# Nanobody variants against a bacterial DNA repair methyltransferase

A leucine ends the target chain, and the starting nanobody surrounds it with nonpolar side chains. The target is bacterial methylated-DNA--[protein]-cysteine S-methyltransferase.

Target sequence: MTAFQKLCYDTLKHHVPAGSVTTYGNLAKLMKHPKAYRAVGTAMNKNPNAPEVPCHRVVKSNGELGDYAFGSNLKQKRLQEEGVQVVNNKIVNFKDICL

Starting nanobody: EVQLVESGGGVVQPGGSLRLSCAASGFTVSNAFMYWYRQAAGIERELIASIARNGYLYYVDSVKGRFTISRDNSENTMYLQMNSLRAEDTGLYYCTALFFRDPDDFNDDILEYWGQGTLVTVSS

Structure prediction before any mutation:
Amino acid sequence: MTAFQKLCYDTLKHHVPAGSVTTYGNLAKLMKHPKAYRAVGTAMNKNPNAPEVPCHRVVKSNGELGDYAFGSNLKQKRLQEEGVQVVNNKIVNFKDICL
Amino acid sequence: EVQLVESGGGVVQPGGSLRLSCAASGFTVSNAFMYWYRQAAGIERELIASIARNGYLYYVDSVKGRFTISRDNSENTMYLQMNSLRAEDTGLYYCTALFFRDPDDFNDDILEYWGQGTLVTVSS
């Protein structure tokens, strides 16, 4: 696990609790590496501790769920269990819960 | 301009209660994600509780059932009610706010502010 990956996972755990989501770009901003959104995507794909490190809460900037290492059906299920509504692969009320 | 001012810290015996306040100015608390962090001596700051913009609450396992986070939009203040306090709850308690520069643009810059902290000491 690289130092970048550890920072990414720690940032996600500390700032994006259940019922909230973030985007790849916003997580990069929260990490103080605002241009590193692709590396964030790689870190999410390589997450060794899902769902304790909640990579299912990282979505696209348009509110679409995006890819998930364990399949899109499980990503949607985990979000719904946390009270996040998903319709047609998009988060309902995205602006209200996105950090 | 933007300020977070914590208060309510003090010395309390194990099993006691304290209520912390985080008075905000320069932004509206309902537009922010707000957090309580705790830092014990020699340890990294740890998140203990948060309240999202829509009011969704989160607690770490070590405080779940004992601590309650809330906010009062009319007073622009966030609270942390701490019950059944233990020695390991001793530390500096910080409130934090994260919000978008333009509250209607969730892709805008994210602003982050910290209070100065209020000390909680749990000792017999």

That leucine is L99, with each chain numbered sequentially. All structures and effects come from comparing computed models, not from measurement. Each mutant is made from, and judged against, the baseline: the best design so far.

## F100S/I110L

What happens when CDR3 trades a phenylalanine for serine and an isoleucine for leucine?

Prediction: A large loss, so the starting design remains the baseline. Binder F100 and I110 both rest against target L99, and I110 also meets N26 and L30. The mutant cannot be placed reliably on the target, and this pairing does not separate the two effects.

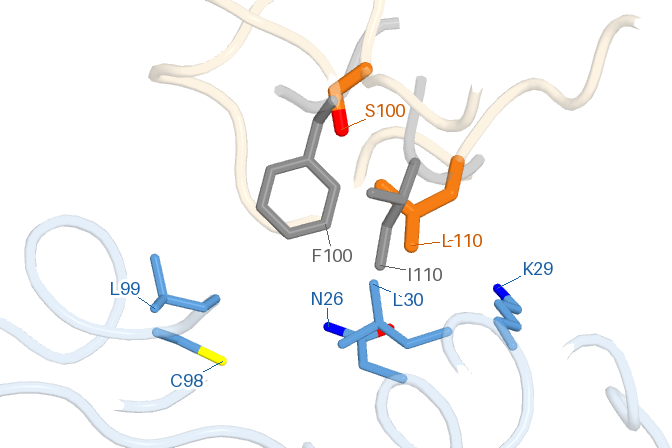
F100S/I110L near target N26, L30 and L99, with old side chains gray, new ones orange and target residues blue. These views use one predicted model apiece and draw its polar contacts as dashes; some don't hold up in repeat predictions, and the text doesn't count them.

## N54S/F106Y

How does a smaller residue in CDR2 fare alongside an added hydroxyl in CDR3?

Prediction: The mutant outperforms in silico and becomes the baseline. Where binder N54 only grazes the target, S54 lies against D96 and forms a backbone-to-backbone hydrogen bond with it. Binder Y106 keeps the phenylalanine's contacts with target N26, F94 and K95 and adds a hydrogen bond to the S61 backbone. Either change could account for the gain.

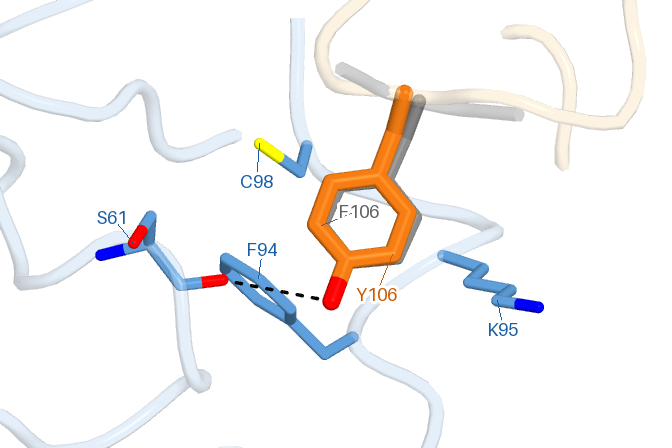
F106Y beside target S61, F94, K95 and C98.

## Y35L/Y106N

What if tyrosines in CDR1 and CDR3 become leucine and asparagine?

Prediction: The pair is strongly deleterious and is dropped. In the baseline, binder Y35 touches target H15 and P17 and hydrogen-bonds to the H15 backbone, while binder Y106 lies against F94 and K95. Smaller side chains probably cover less of these surfaces, but the modelled complex is too uncertain to show it.

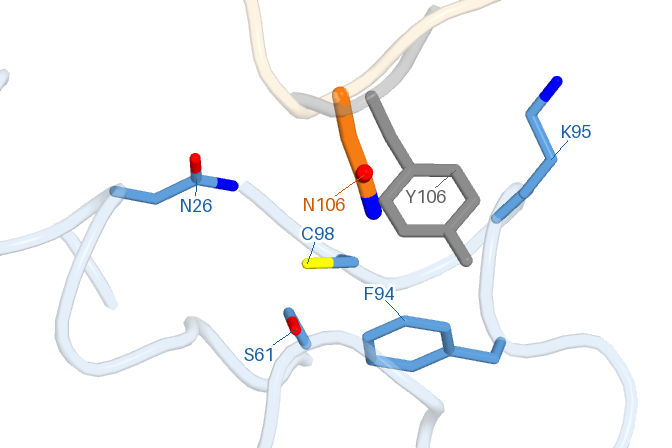
Y106N with target N26, S61, F94 and K95.

## I110V

Does one carbon fewer matter at this CDR3 position?

Prediction: The mutant is expected to be a much weaker binder, so I110 stays. Isoleucine fits among target N26, L30 and L99, whereas the valine mutant has no dependable placement. Valine keeps the branching near the backbone but may be too short to fill the space.

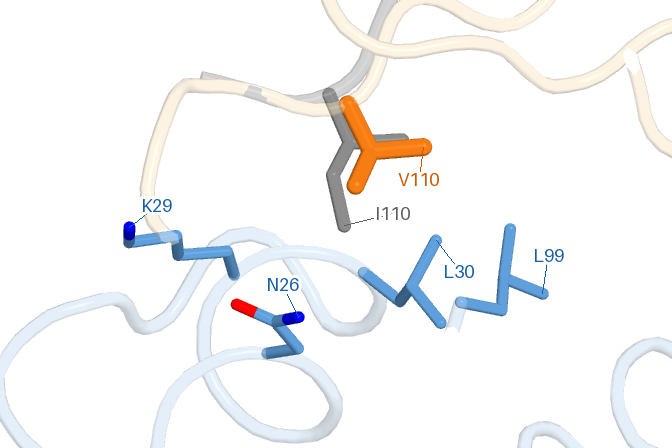
I110V among target N26, K29, L30 and L99.

## Y35W

Can tryptophan stand in for the CDR1 tyrosine?

Prediction: It underperforms badly in silico and is set aside. No trustworthy complex emerges. The larger ring may crowd target H15 and P17, and it lacks the hydroxyl that tyrosine offers to the H15 backbone.

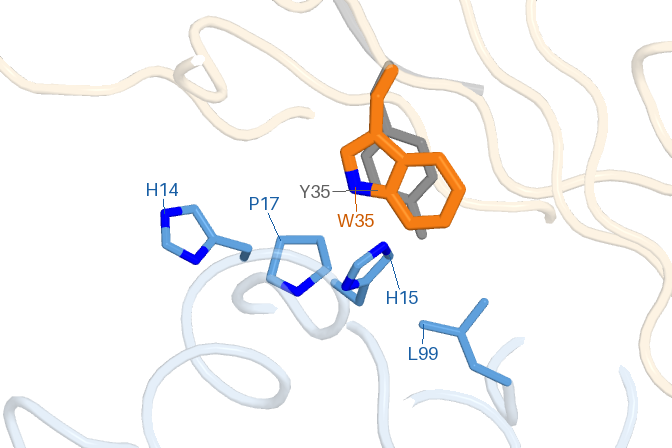
Y35W near target H14, H15 and P17.

## Y58L

What follows from replacing a CDR2 aromatic ring with leucine?

Prediction: A loss, and Y58 is retained. Both side chains touch target P17 and A18, so the contacts alone do not explain it. Aromatic rings often stack well on proline, which may give tyrosine the better fit.

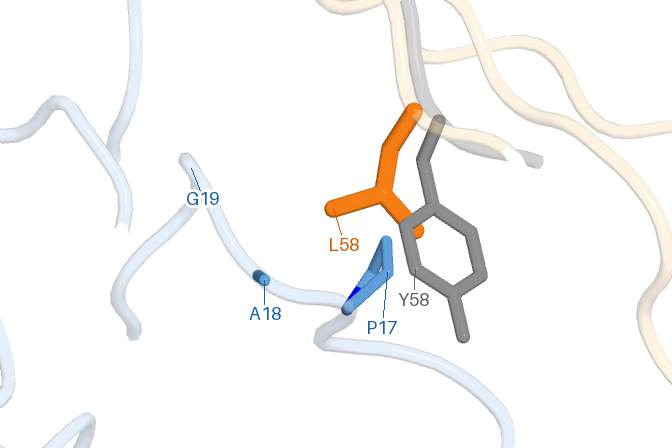
Y58L beside target P17, A18 and G19.

## Y35M/R53K

How do methionine in CDR1 and lysine in CDR2 perform together?

Prediction: This mutant is expected to bind far more weakly, and the baseline stands. Methionine cannot reproduce the hydroxyl bond from binder Y35 to target H15. Lysine keeps the charge of binder R53 but may miss its hydrogen bond to the target K95 backbone. The mutant's position is uncertain, and neither change is tested alone.

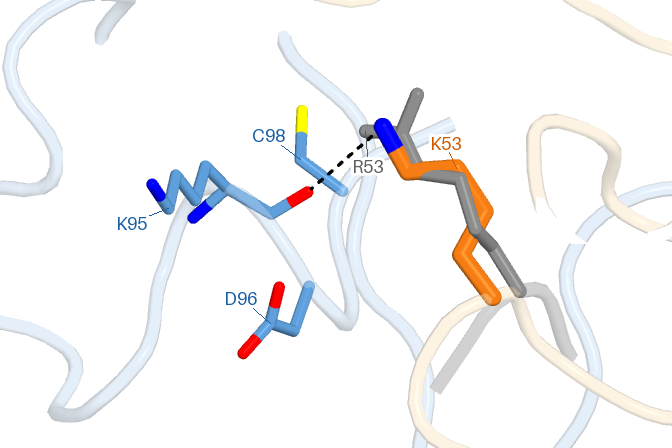
R53K near target K95, D96 and C98.

## F33L

Is leucine interchangeable with phenylalanine in CDR1?

Prediction: The change is deleterious and is not kept. Binder F33 spans target I97, C98 and L99, while leucine reaches only L99. Binder S54 also stops nestling against target D96. The broad ring appears better suited to covering the target's tail.

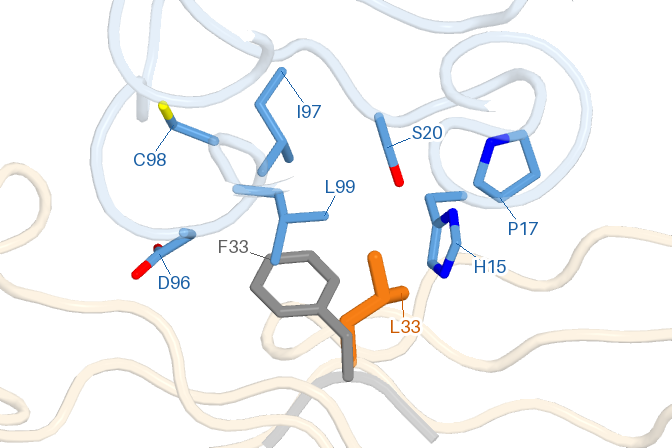
F33L along target D96, I97, C98 and L99.

## I110L

What does moving a methyl branch in CDR3 do on its own?

Prediction: It brings a large loss, leaving the baseline unchanged. The fit against target N26, L30 and L99 gives way to an unreliable model. Together with I110V, this suggests that both length and branching matter. I110L could explain the F100S/I110L result by itself, so the effect of F100S remains unknown.

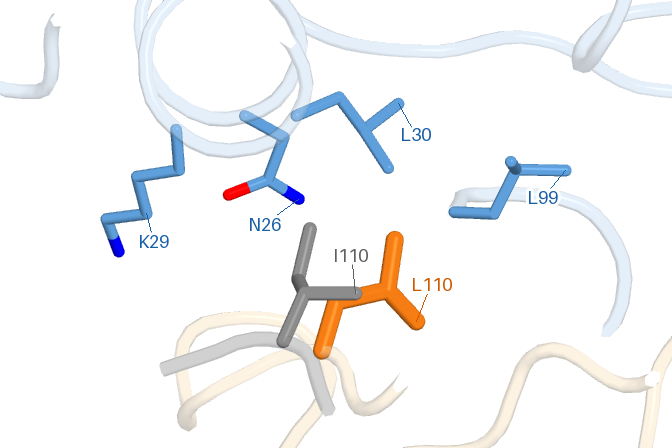
I110L among target N26, K29, L30 and L99.

## S54Y/Y106D

What if CDR2 gains a ring while CDR3 swaps one for a negative charge?

Prediction: The pair underperforms in silico and is discarded. Binder D106 forms a salt bridge with target K95 but gives up the tyrosine's contacts with N26, S61 and F94. Binder Y54 still touches target D96, without the backbone bond, and binder Y56 loses its bond to target E82. The new charge pair apparently does not repay these losses.

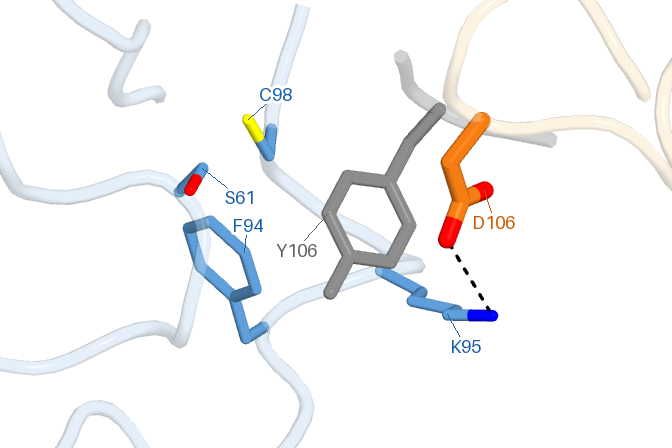
Y106D beside target S61, F94, K95 and C98.

## S50Y/D109S

How does the design respond to more bulk in CDR2 and one acid fewer in CDR3?

Prediction: A large loss results, and neither change is carried forward. Binder S50 only brushes target P17, as binder D109 does target K29. Tyrosine may not fit, or the aspartate may help shape CDR3, but there is no credible complex in which to check either idea.

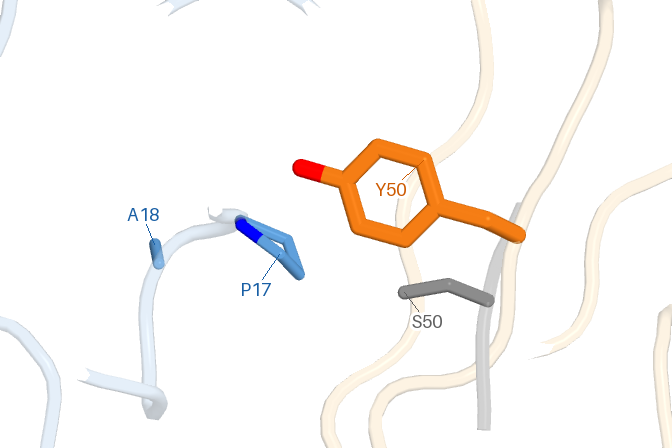
S50Y near target P17 and A18.

## Y106P

What comes of putting proline in the middle of CDR3?

Prediction: The mutant is expected to bind more tightly and becomes the baseline. Binder P106 keeps the backbone bond to target N26 and the contacts with F94 and K95, and also reaches C98. The tyrosine's bond to target S61 disappears, but binder N107 now supplies one. Proline may steady the loop while offering a compact nonpolar surface.

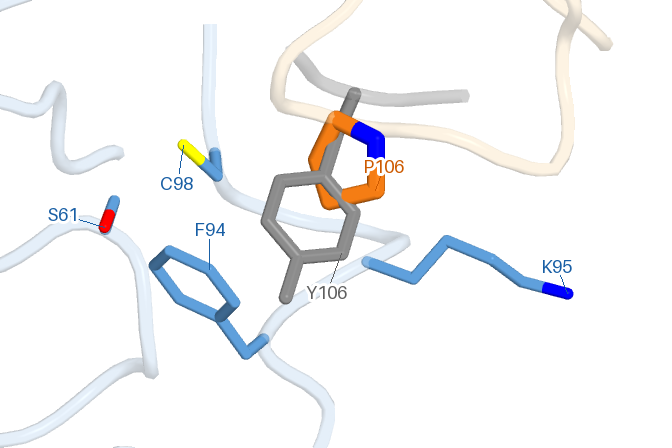
Y106P with target S61, F94, K95 and C98.

## L98R/P106Y

What if arginine enters CDR3 as tyrosine returns to position 106?

Prediction: The combination is strongly deleterious, so binder L98 and P106 stay. R98 keeps the leucine's contacts with target H15 and L99 and adds a hydrogen bond to H15. Binder Y106 lacks proline's contact with target C98, and binder N107 loses its bond to S61. Undoing Y106P probably explains part of the loss, and burying a charge may explain the rest.

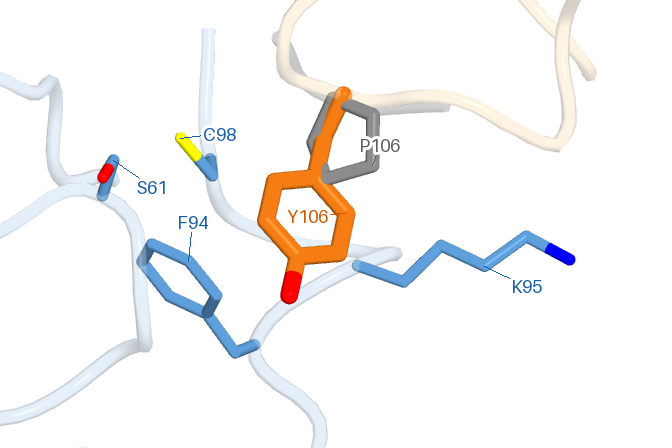
P106Y beside target S61, F94, K95 and C98.

## D108G

What is the effect of removing this CDR3 side chain?

Prediction: The change is about neutral, and the baseline keeps D108. Its hydrogen bond to target K29 comes from the binder's backbone, and glycine makes it too. The acidic side chain therefore seems to contribute little.

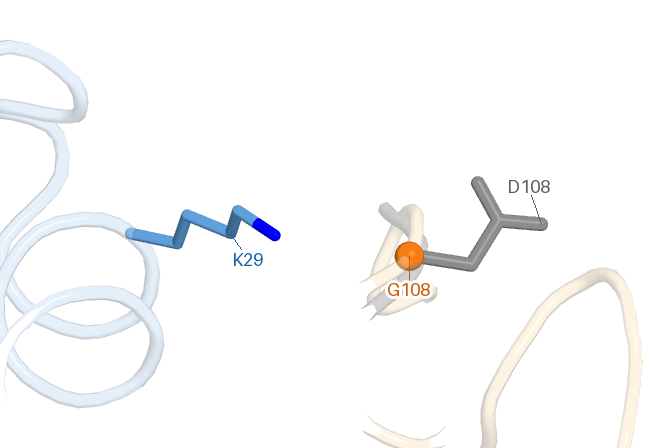
D108G next to target K29.

## E112K

How does a charge reversal near the end of CDR3 play out?

Prediction: A weaker binder is expected, and E112 remains. The salt bridge to target K32 is lost, and the new lysine hydrogen-bonds to target H15 instead. Binder I110 also loses touch with target L99. An acid is likely the better partner for the positively charged K32.

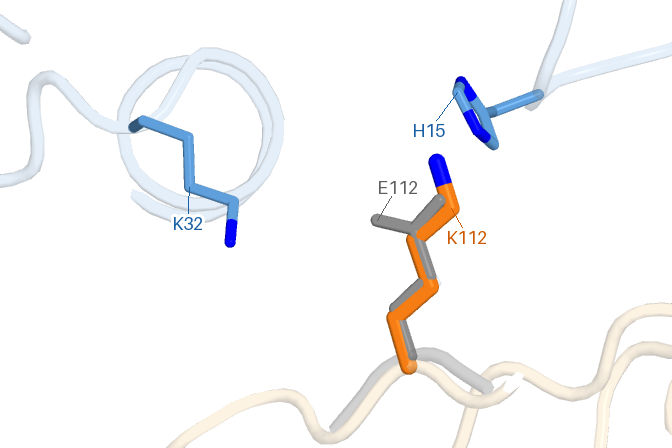
E112K with target H15 and K32.

## A52N

What happens when a CDR2 alanine gains an amide?

Prediction: A large gain makes this mutant the baseline. Alanine scarcely reaches target S20, whereas asparagine hydrogen-bonds to S20 and the G19 backbone. Binder R53 also gains a salt bridge with target D96, and framework L47 meets target P17. The amide seems to satisfy polar groups that a methyl cannot.

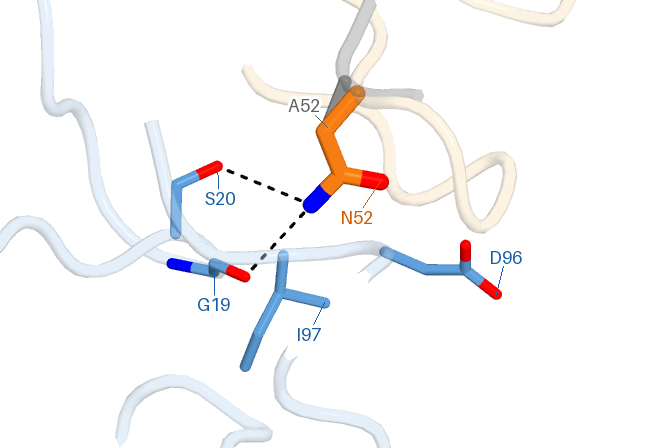
A52N near target G19, S20, D96 and I97.

## What does this target want from a binder?

The best design overall carries A52N/N54S/F106P and far outperforms the start in silico, with a confidently modelled interface.

Final nanobody: EVQLVESGGGVVQPGGSLRLSCAASGFTVSNAFMYWYRQAAGIERELIASINRSGYLYYVDSVKGRFTISRDNSENTMYLQMNSLRAEDTGLYYCTALFFRDPDDPNDDILEYWGQGTLVTVSS

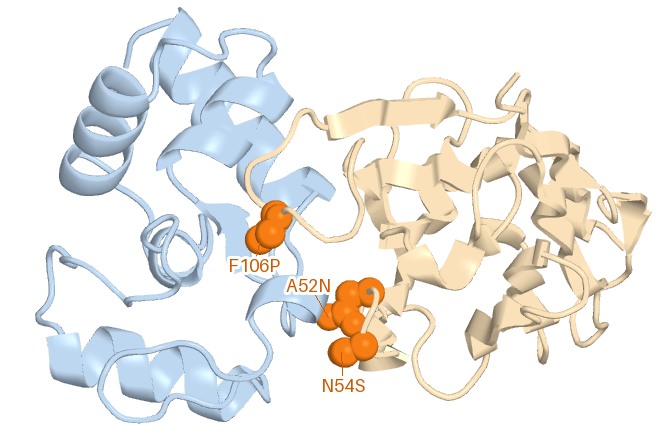
The final complex, with the target pale blue, the binder pale orange and the A52N/N54S/F106P side chains as orange spheres.

The predictions favor closely fitted nonpolar side chains around target L99, supplied by binder F33, L98, F100 and I110. Single changes support a ring at 33 and isoleucine at 110 most directly. Around target H15 and P17, they favor tyrosines at binder positions 35 and 58.

Polar side chains are favored where they have a partner: binder N52 for target G19 and S20, and binder E112 for target K32. Proline is the preferred residue among those tried at binder 106, against target F94 and K95, while binder 108 appears to need only its backbone.

The predictions argue against shortening or rebranching binder I110, replacing the rings at 33 or 58 with leucine, enlarging Y35 or reversing the charge at 112. Arginine at 98, aspartate at 106 and tyrosine at 50 are also suspect, though each appears only alongside another change.